Designing a minibinder against Immunity protein 21

A phenylalanine in a glycine-rich loop marks the binding site on Immunity protein 21 of a Verrucomicrobiaceae polymorphic toxin system. Around it lie loops and strands rich in acidic residues. The structures and outcomes described here are computed predictions, with no experimental measurement of binding.

Target sequence: METATSFGGPFILLPKRLADDWSKAIGDNPEPDSGLYGEVCGSEDFMHLITFQGITVVRIAEEPSDLFWIPDERGGLVLQWIGADSLDDLIVFGQEVASTSEWQETLEFTITDPELRIMDSCGFEGDDQPKIDLSIDPGEYQISATYAEDEDTMATVFRLTKKD

Starting binder: EERRRRLREKRYARKRDQLSRRIEDLLPPEEAEEVIELLARFFDLLVNGAPDEEVREILDELAELVREYMAGAPPILRIRPLNFLRNTFRRR

The two are predicted to dock like this:
């Protein structure tokens, strides 16, 4: 299963070809109040859009955590592990949450590159943190998000869906 | 209350382990042990739902210690654990 881990920064979803340029632009002393990292940190919403080199980058999943990618025919799910007894429990719960379609936020954006990455926004060249590399059909997308919990499991769930 | 504490234990145990392992990779054993003990106190306060003021005091102590012990390290290596703690506290 594709997994990304954040060690400090919020996660971003961006074209894989821009990942190194992004890391260079963040630099080795990023400040949460200004510049590119300030744009990353500037919202407490589940998601927001950033323009980087003329391309839309999506800031997702602010809390430091692990993300898991589950692809489907029209995009996929990103599951954020807030608390669970096992990955299997997280997956079952996250898919149940997604099936209810009760989203707290939804954004729309254009994907122009077929190869994307989900990674810690606050990384540097040579960083060994897990990241998600995924293939996707370019086009118009929506991404929706909600936090959910039951007696034993807590997750934030993001659903990426190609519009038609 | 006991259910909510159990959920907070589940939420924060993973973060504590993740951050502690990173600290062990970044610092000499004696310094890492000191930071990890303070991390344990920080996460215990979060599990117990302690007031923001009390949690912030420990957060400030952690920040000072990390800045001191990592003064000679590349800034990004120092900034990331501090951001981890800040963002964890903010999302409590």
């Amino acid at each position: 299963m594709e997994t990304a881990t954040s060690f400090g920064g919020p996660f971003i979803l961006l074209p894989k070809r821009l990942a190194d340029d992004w890391s260079k632009a963040i630099g080795d002393n990023p400040e949460p109040d200004s510049g590119l990292y300030g744009e990353v940190c500037g919202s407490e919403d589940f998601m927001h859009l950033i323009t980087f080199q003329g391309i839309t980058v999506v800031r997702i999943a602010e809390e430091p955590s692990d993300l898991f990618w589950i692809p489907d025919e029209r995009g996929g799910l990103v599951l954020q592990w807030i608390g669970a007894d096992s990955l299997d429990d997280l997956i079952v719960f996250g898919q149940e949450v997604a099936s209810t379609s009760e989203w707290q936020e939804t954004l729309e954006f254009t994907i122009t590159d077929p190869e994307l990455r989900i990674m810690d926004s606050c990384g540097f060249e040579g960083d060994d943190q897990p990241k998600i590399d995924l293939s996707i059909d370019p086009g118009e997308y929506q991404i929706s998000a909600t936090y959910a919990e039951d007696e034993d499991t807590m997750a934030t769930v993001f659903r990426l869906t190609k519009k038609d | 209350e006991e259910r909510r504490r159990r959920l907070r234990e589940k939420r924060y145990a993973r973060k504590r382990d993740q951050l502690s392992r990173r600290i062990e990779d970044l610092l000499p054993p004696e310094e890492a042990e000191e930071v990890i003990e303070l991390l344990a106190r920080f996460f215990d306060l979060l599990v117990n739902g302690a007031p923001d003021e009390e949690v912030r005091e420990i957060l400030d102590e952690l920040a000072e210690l990390v800045r001191e012990y990592m003064a000679g390290a590349p800034p990004i290596l120092r900034i990331r654990p501090l951001n981890f703690l800040r963002n964890t506290f903010r999302r409590r």

The 92-residue binder meets the target through helices 1 and 4. Each trial mutates the incumbent, the best design so far, and is compared with it. Mutations always belong to the binder.

1. L7E and K15L alter helix 1, where L7 packs against target D152 and M154, and K15 pairs with target E63 and hydrogen-bonds to the P64 backbone. Predicted affinity decreases sharply, and the mutations are discarded. No reliable pose emerges, but adding a carboxylate and removing a positive charge plausibly both clash with this acidic surface.

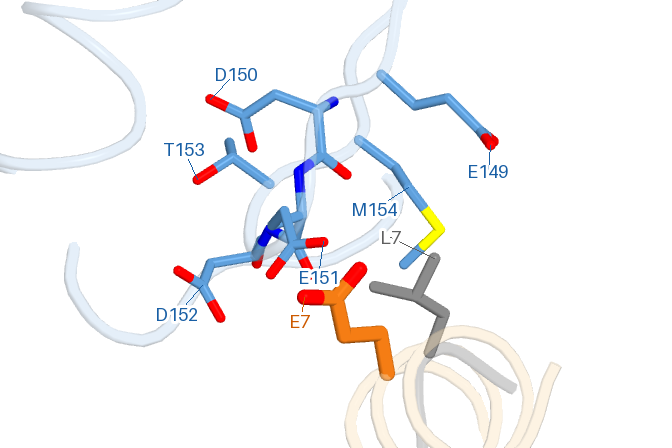
L7E overlaid on the earlier pose near target E151, D152 and M154, with the old side chain gray, the new one orange and target residues blue. The close-ups each come from a single predicted structure, whose polar contacts are dashed; the text goes by what most predictions agree on, which may be fewer bonds.

2. L77K and R91T change helix 4. L77 rests on target F124, while R91 forms a salt bridge with target E62, touches E63 and bonds to the E44 backbone. The pair is predicted to be neutral and is not kept. K77 finds no lasting partner and T91 only packs against E62 and E63, suggesting that the lost interactions are dispensable here.

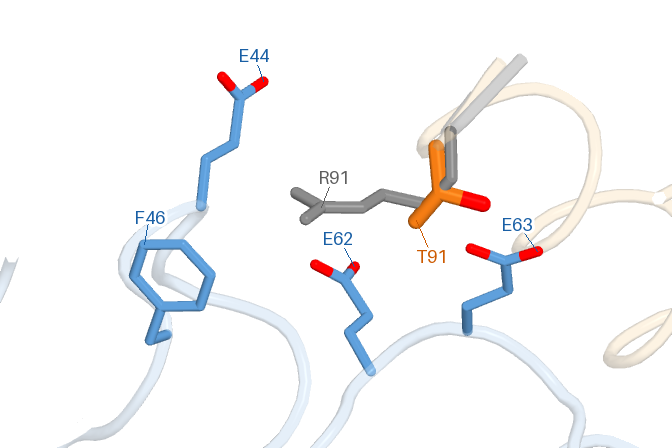
R91T beside target E44, E62 and E63.

3. R80Q and P81V replace neighbors in helix 4. R80 pairs with target D127 and bonds to the C122 backbone; P81 grazes target F7, the loop phenylalanine. Predicted affinity is essentially unchanged, so the incumbent stays. Both new residues make only faint contact, though a new salt bridge from binder R22 to target D128 may compensate.

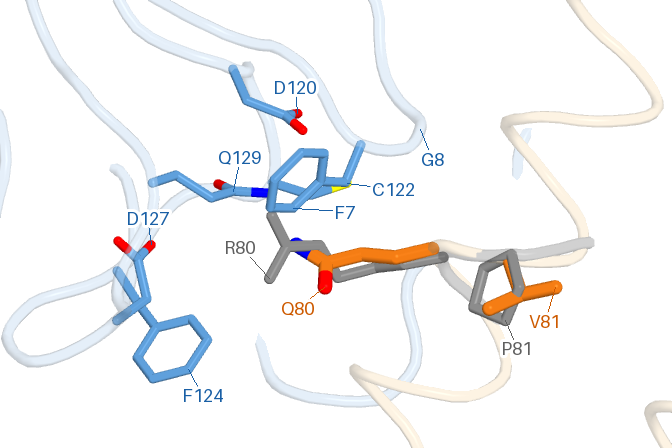
R80Q and P81V near target F7, C122 and D127.

4. L7K and R11I exchange the leucine against target D152 and M154 and a helix 1 arginine that pairs with target E63 and lies on I82. They are predicted to destabilize the complex severely and are dropped. K7 gains a salt bridge to target E149, and I11 packs on I82 and M154. However, the arginine's bridge disappears and binder K15 no longer packs against E63, so weaker anchoring there may outweigh the gains.

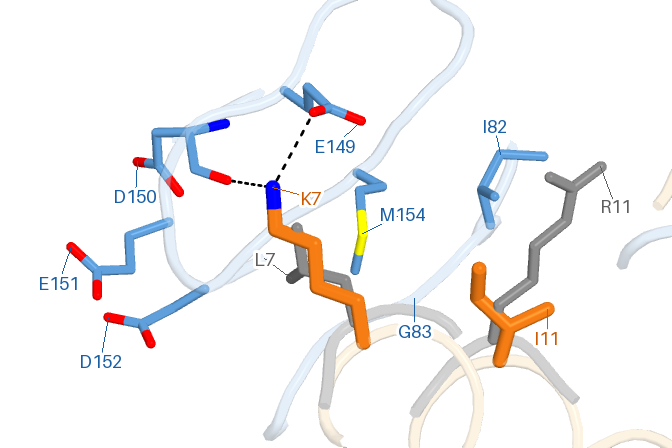
L7K and R11I among target I82, E149 and M154.

5. R80M and F84M remove the arginine's links to target C122 and D127 and the ring lying against target F7 and P64. The combination is predicted to diminish binding and is set aside. Both methionines touch F7, and M84 retains P64, but binder I79 and N83 lose packing against target P30 and Y37. Flexible methionines may seat helix 4 less well.

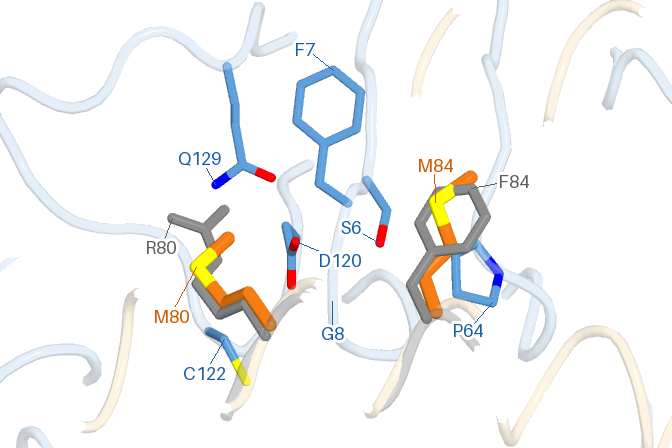
R80M and F84M near target F7, P64 and C122.

6. R4T and R22F affect helix 1, where R4 brushes target E149 and R22 lies against target F7. The predicted effect is neutral, and neither is retained. T4 has no persistent contact, while F22 and now binder Q18 pack on F7. An aromatic ring apparently serves here about as well as arginine's long side chain.

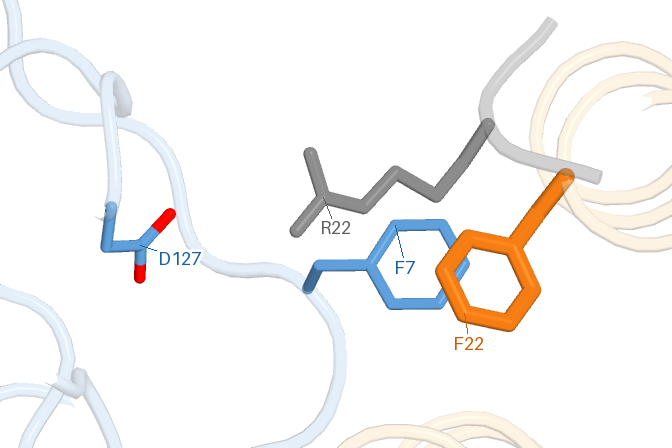
R22F beside target F7 and D127.

7. Q18R changes a helix 1 residue that skims target F7 and D66, and R90M replaces a helix 4 partner of target E62. Predicted affinity decreases, leaving the incumbent in place. R18 forms a salt bridge with D66, whereas M90 merely rests on target E44. The new bridge may not repay the lost one, perhaps because binder R14 already engages D66.

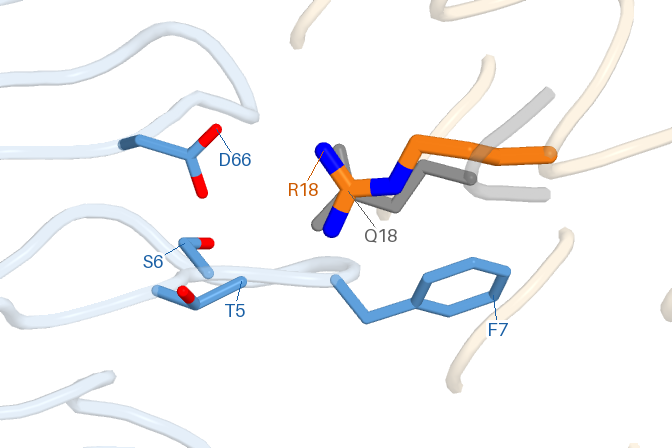
Q18R near target F7 and D66.

8. K10R and K15I return to helix 1. K10 packs on target G83 and A84, pairs with D85 and bonds to the D152 backbone; K15 engages target E63 and P64. The pair is predicted to be strongly deleterious and is discarded. With no dependable pose, the cause is uncertain, although the charge at position 15 is again missing.

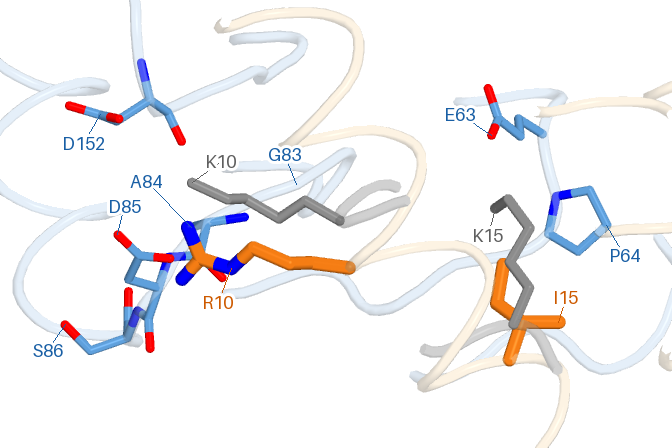
K10R and K15I overlaid on the earlier pose near target E63, D85 and D152.

9. N83D and R91H modify helix 4. N83 packs against target G8 and Y37 and hydrogen-bonds to the tyrosine; R91 contacts target E44, E62 and E63. The mutations are predicted to stabilize the complex, and both enter the incumbent. D83 preserves the asparagine's contacts, and H91 hydrogen-bonds to E62 while packing on E62 and E63. A carboxylate may accept the tyrosine's hydrogen bond better, but the contacts do not clearly explain the gain or assign it to either mutation.

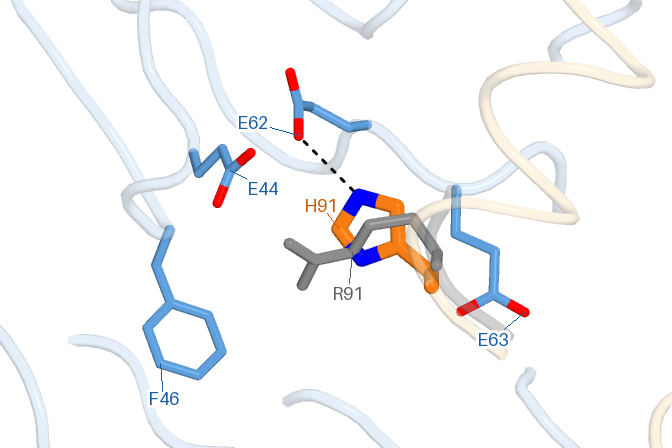
R91H beside target E44, E62 and E63.

10. R80H and F84L replace the arginine, now paired with target D120 and D127 and bonded to C122, and the phenylalanine against target F7 and P64. Predicted affinity decreases steeply, and both are rejected. H80 bonds to D120 and packs on F7, G8 and C122, but L84 touches F7 and G8 without reaching P64. Binder L77 and I79 also lose target F124 and P30. As in trial 5, helix 4 may need the ring to sit properly.

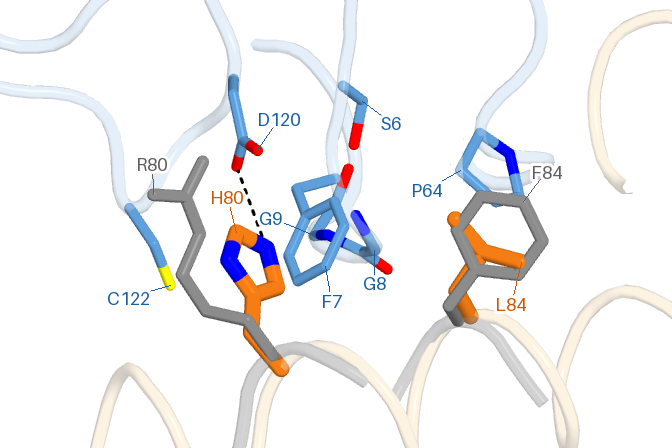
R80H and F84L among target F7, P64 and D120.

11. R80Q is combined with N87L. R80 engages target D120, C122 and D127, while N87, further along helix 4, bonds to the target G8 backbone and touches P64. Together they are predicted to boost binding and are carried forward. Q80 keeps the C122 backbone bond and packs on F7; L87 lies against target P10, E62 and P64. Leucine plausibly suits the nonpolar proline rings, and R80Q brought no gain in trial 3, but neither mutation is tested alone.

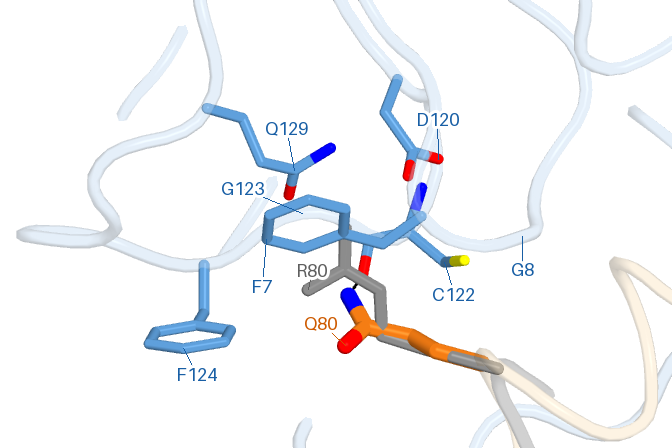
R80Q near target F7, D120 and C122.

12. K15M and I79Y alter the helix 1 lysine, currently paired with target E63 and bonded to S65, and a helix 4 isoleucine against target N29 and P30. Binding is predicted to diminish greatly, so the incumbent stands. M15 keeps only packing on E63, Y79 has no stable contact, and binder Q80 loses its C122 bond. Lost charge and an ill-fitting ring could both contribute.

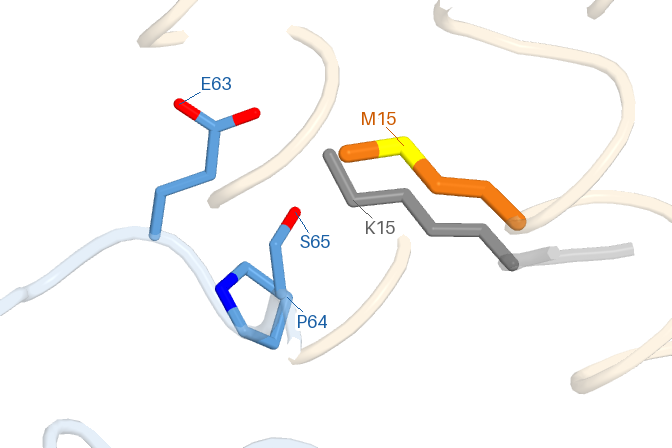
K15M beside target E63, P64 and S65.

13. L77K and R90K replace the leucine on target F124 and the arginine now bridging target E44 and E62. The pair is predicted to destabilize the complex markedly and is not adopted. The pose shifts: K77 makes only glancing contacts, K90 packs on E44 without either bridge, and binder I76 loses its backbone bond to target D28. Since L77K was tolerated in trial 2, albeit in another background, suspicion falls on lysine's shorter reach at position 90.

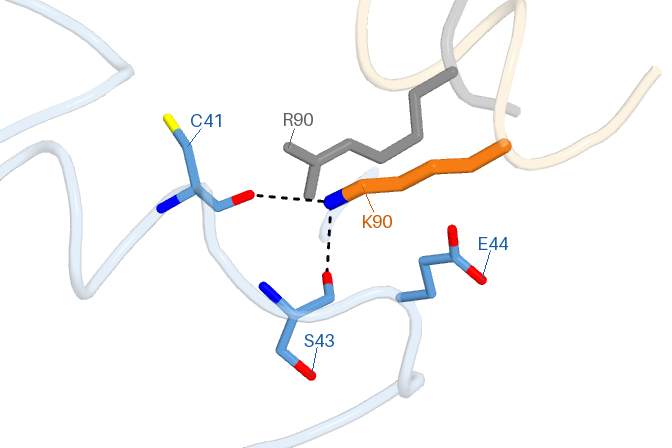
R90K near target C41, S43 and E44, with the old binder overlaid on the new pose.

14. R14K changes a helix 1 residue that pairs with target D66 and lies on W81; Y69K changes a helix 3 residue with no regular target contact. Predicted affinity holds level, and neither is kept. K14 reproduces both interactions and K69 remains unengaged, suggesting that either basic residue serves at position 14.

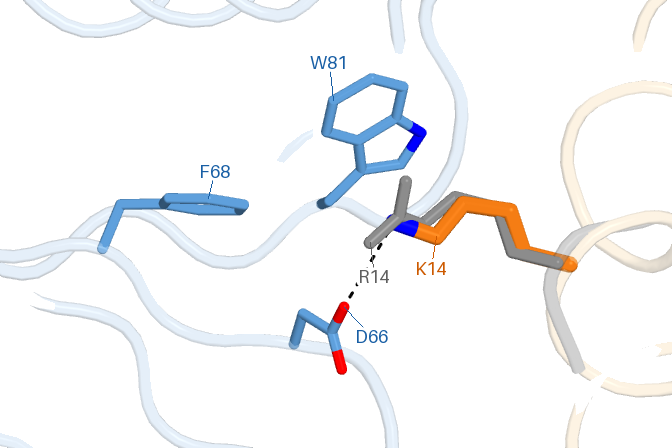
R14K beside target D66 and W81.

15. P81A and R86Q concern helix 4 residues that lightly touch target F7 and target P32 and C41, respectively. The change is predicted to be neutral, and the incumbent remains. A81 still grazes F7 and Q86 has no lasting contact, consistent with peripheral roles. Binder Q80 trades its C122 hydrogen bond for one to target D120.

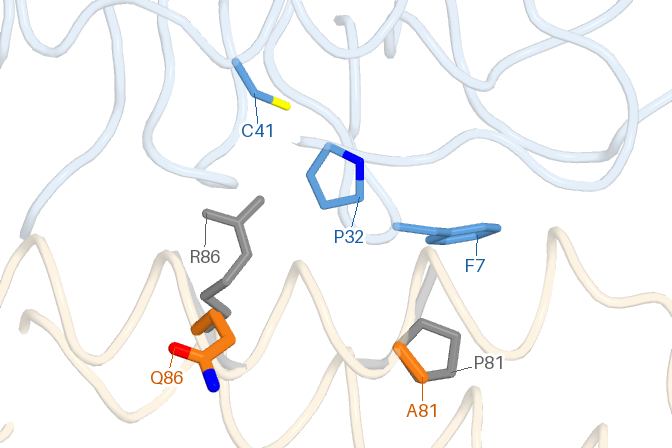
R86Q and P81A near target F7, P32 and C41.

The best design is that of trial 11, carrying R80Q, N83D, N87L and R91H. Its interface is modelled with confidence, and its predicted affinity is far higher than that of the starting binder.

Final binder: EERRRRLREKRYARKRDQLSRRIEDLLPPEEAEEVIELLARFFDLLVNGAPDEEVREILDELAELVREYMAGAPPILRIQPLDFLRLTFRHR

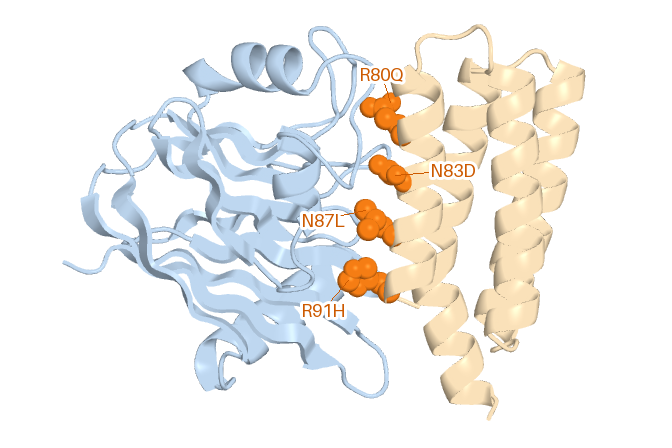
The final complex, with the target pale blue, the binder pale orange and side chains that differ from the start as orange spheres.

Because mutations came in pairs, preferences at single positions remain inferences. On helix 1, the predictions favor nonpolar L7 against target M154 and basic K10, R11, K15 and R14 (or K14) facing target D85, E63 and D66. On helix 4, they favor I76 and I79 against target P30, aromatic F84 against F7 and P64, and L87 between P10 and P64. The preferred polar residues are Q80 at the target's C122 backbone, D83 at Y37, R90 across E44 and E62, and H91 at E62. The predictions argue against charge at binder position 7, uncharged residues at 11 or 15, tyrosine at 79, and replacing F84 or R90, even when the variant gains a salt bridge elsewhere.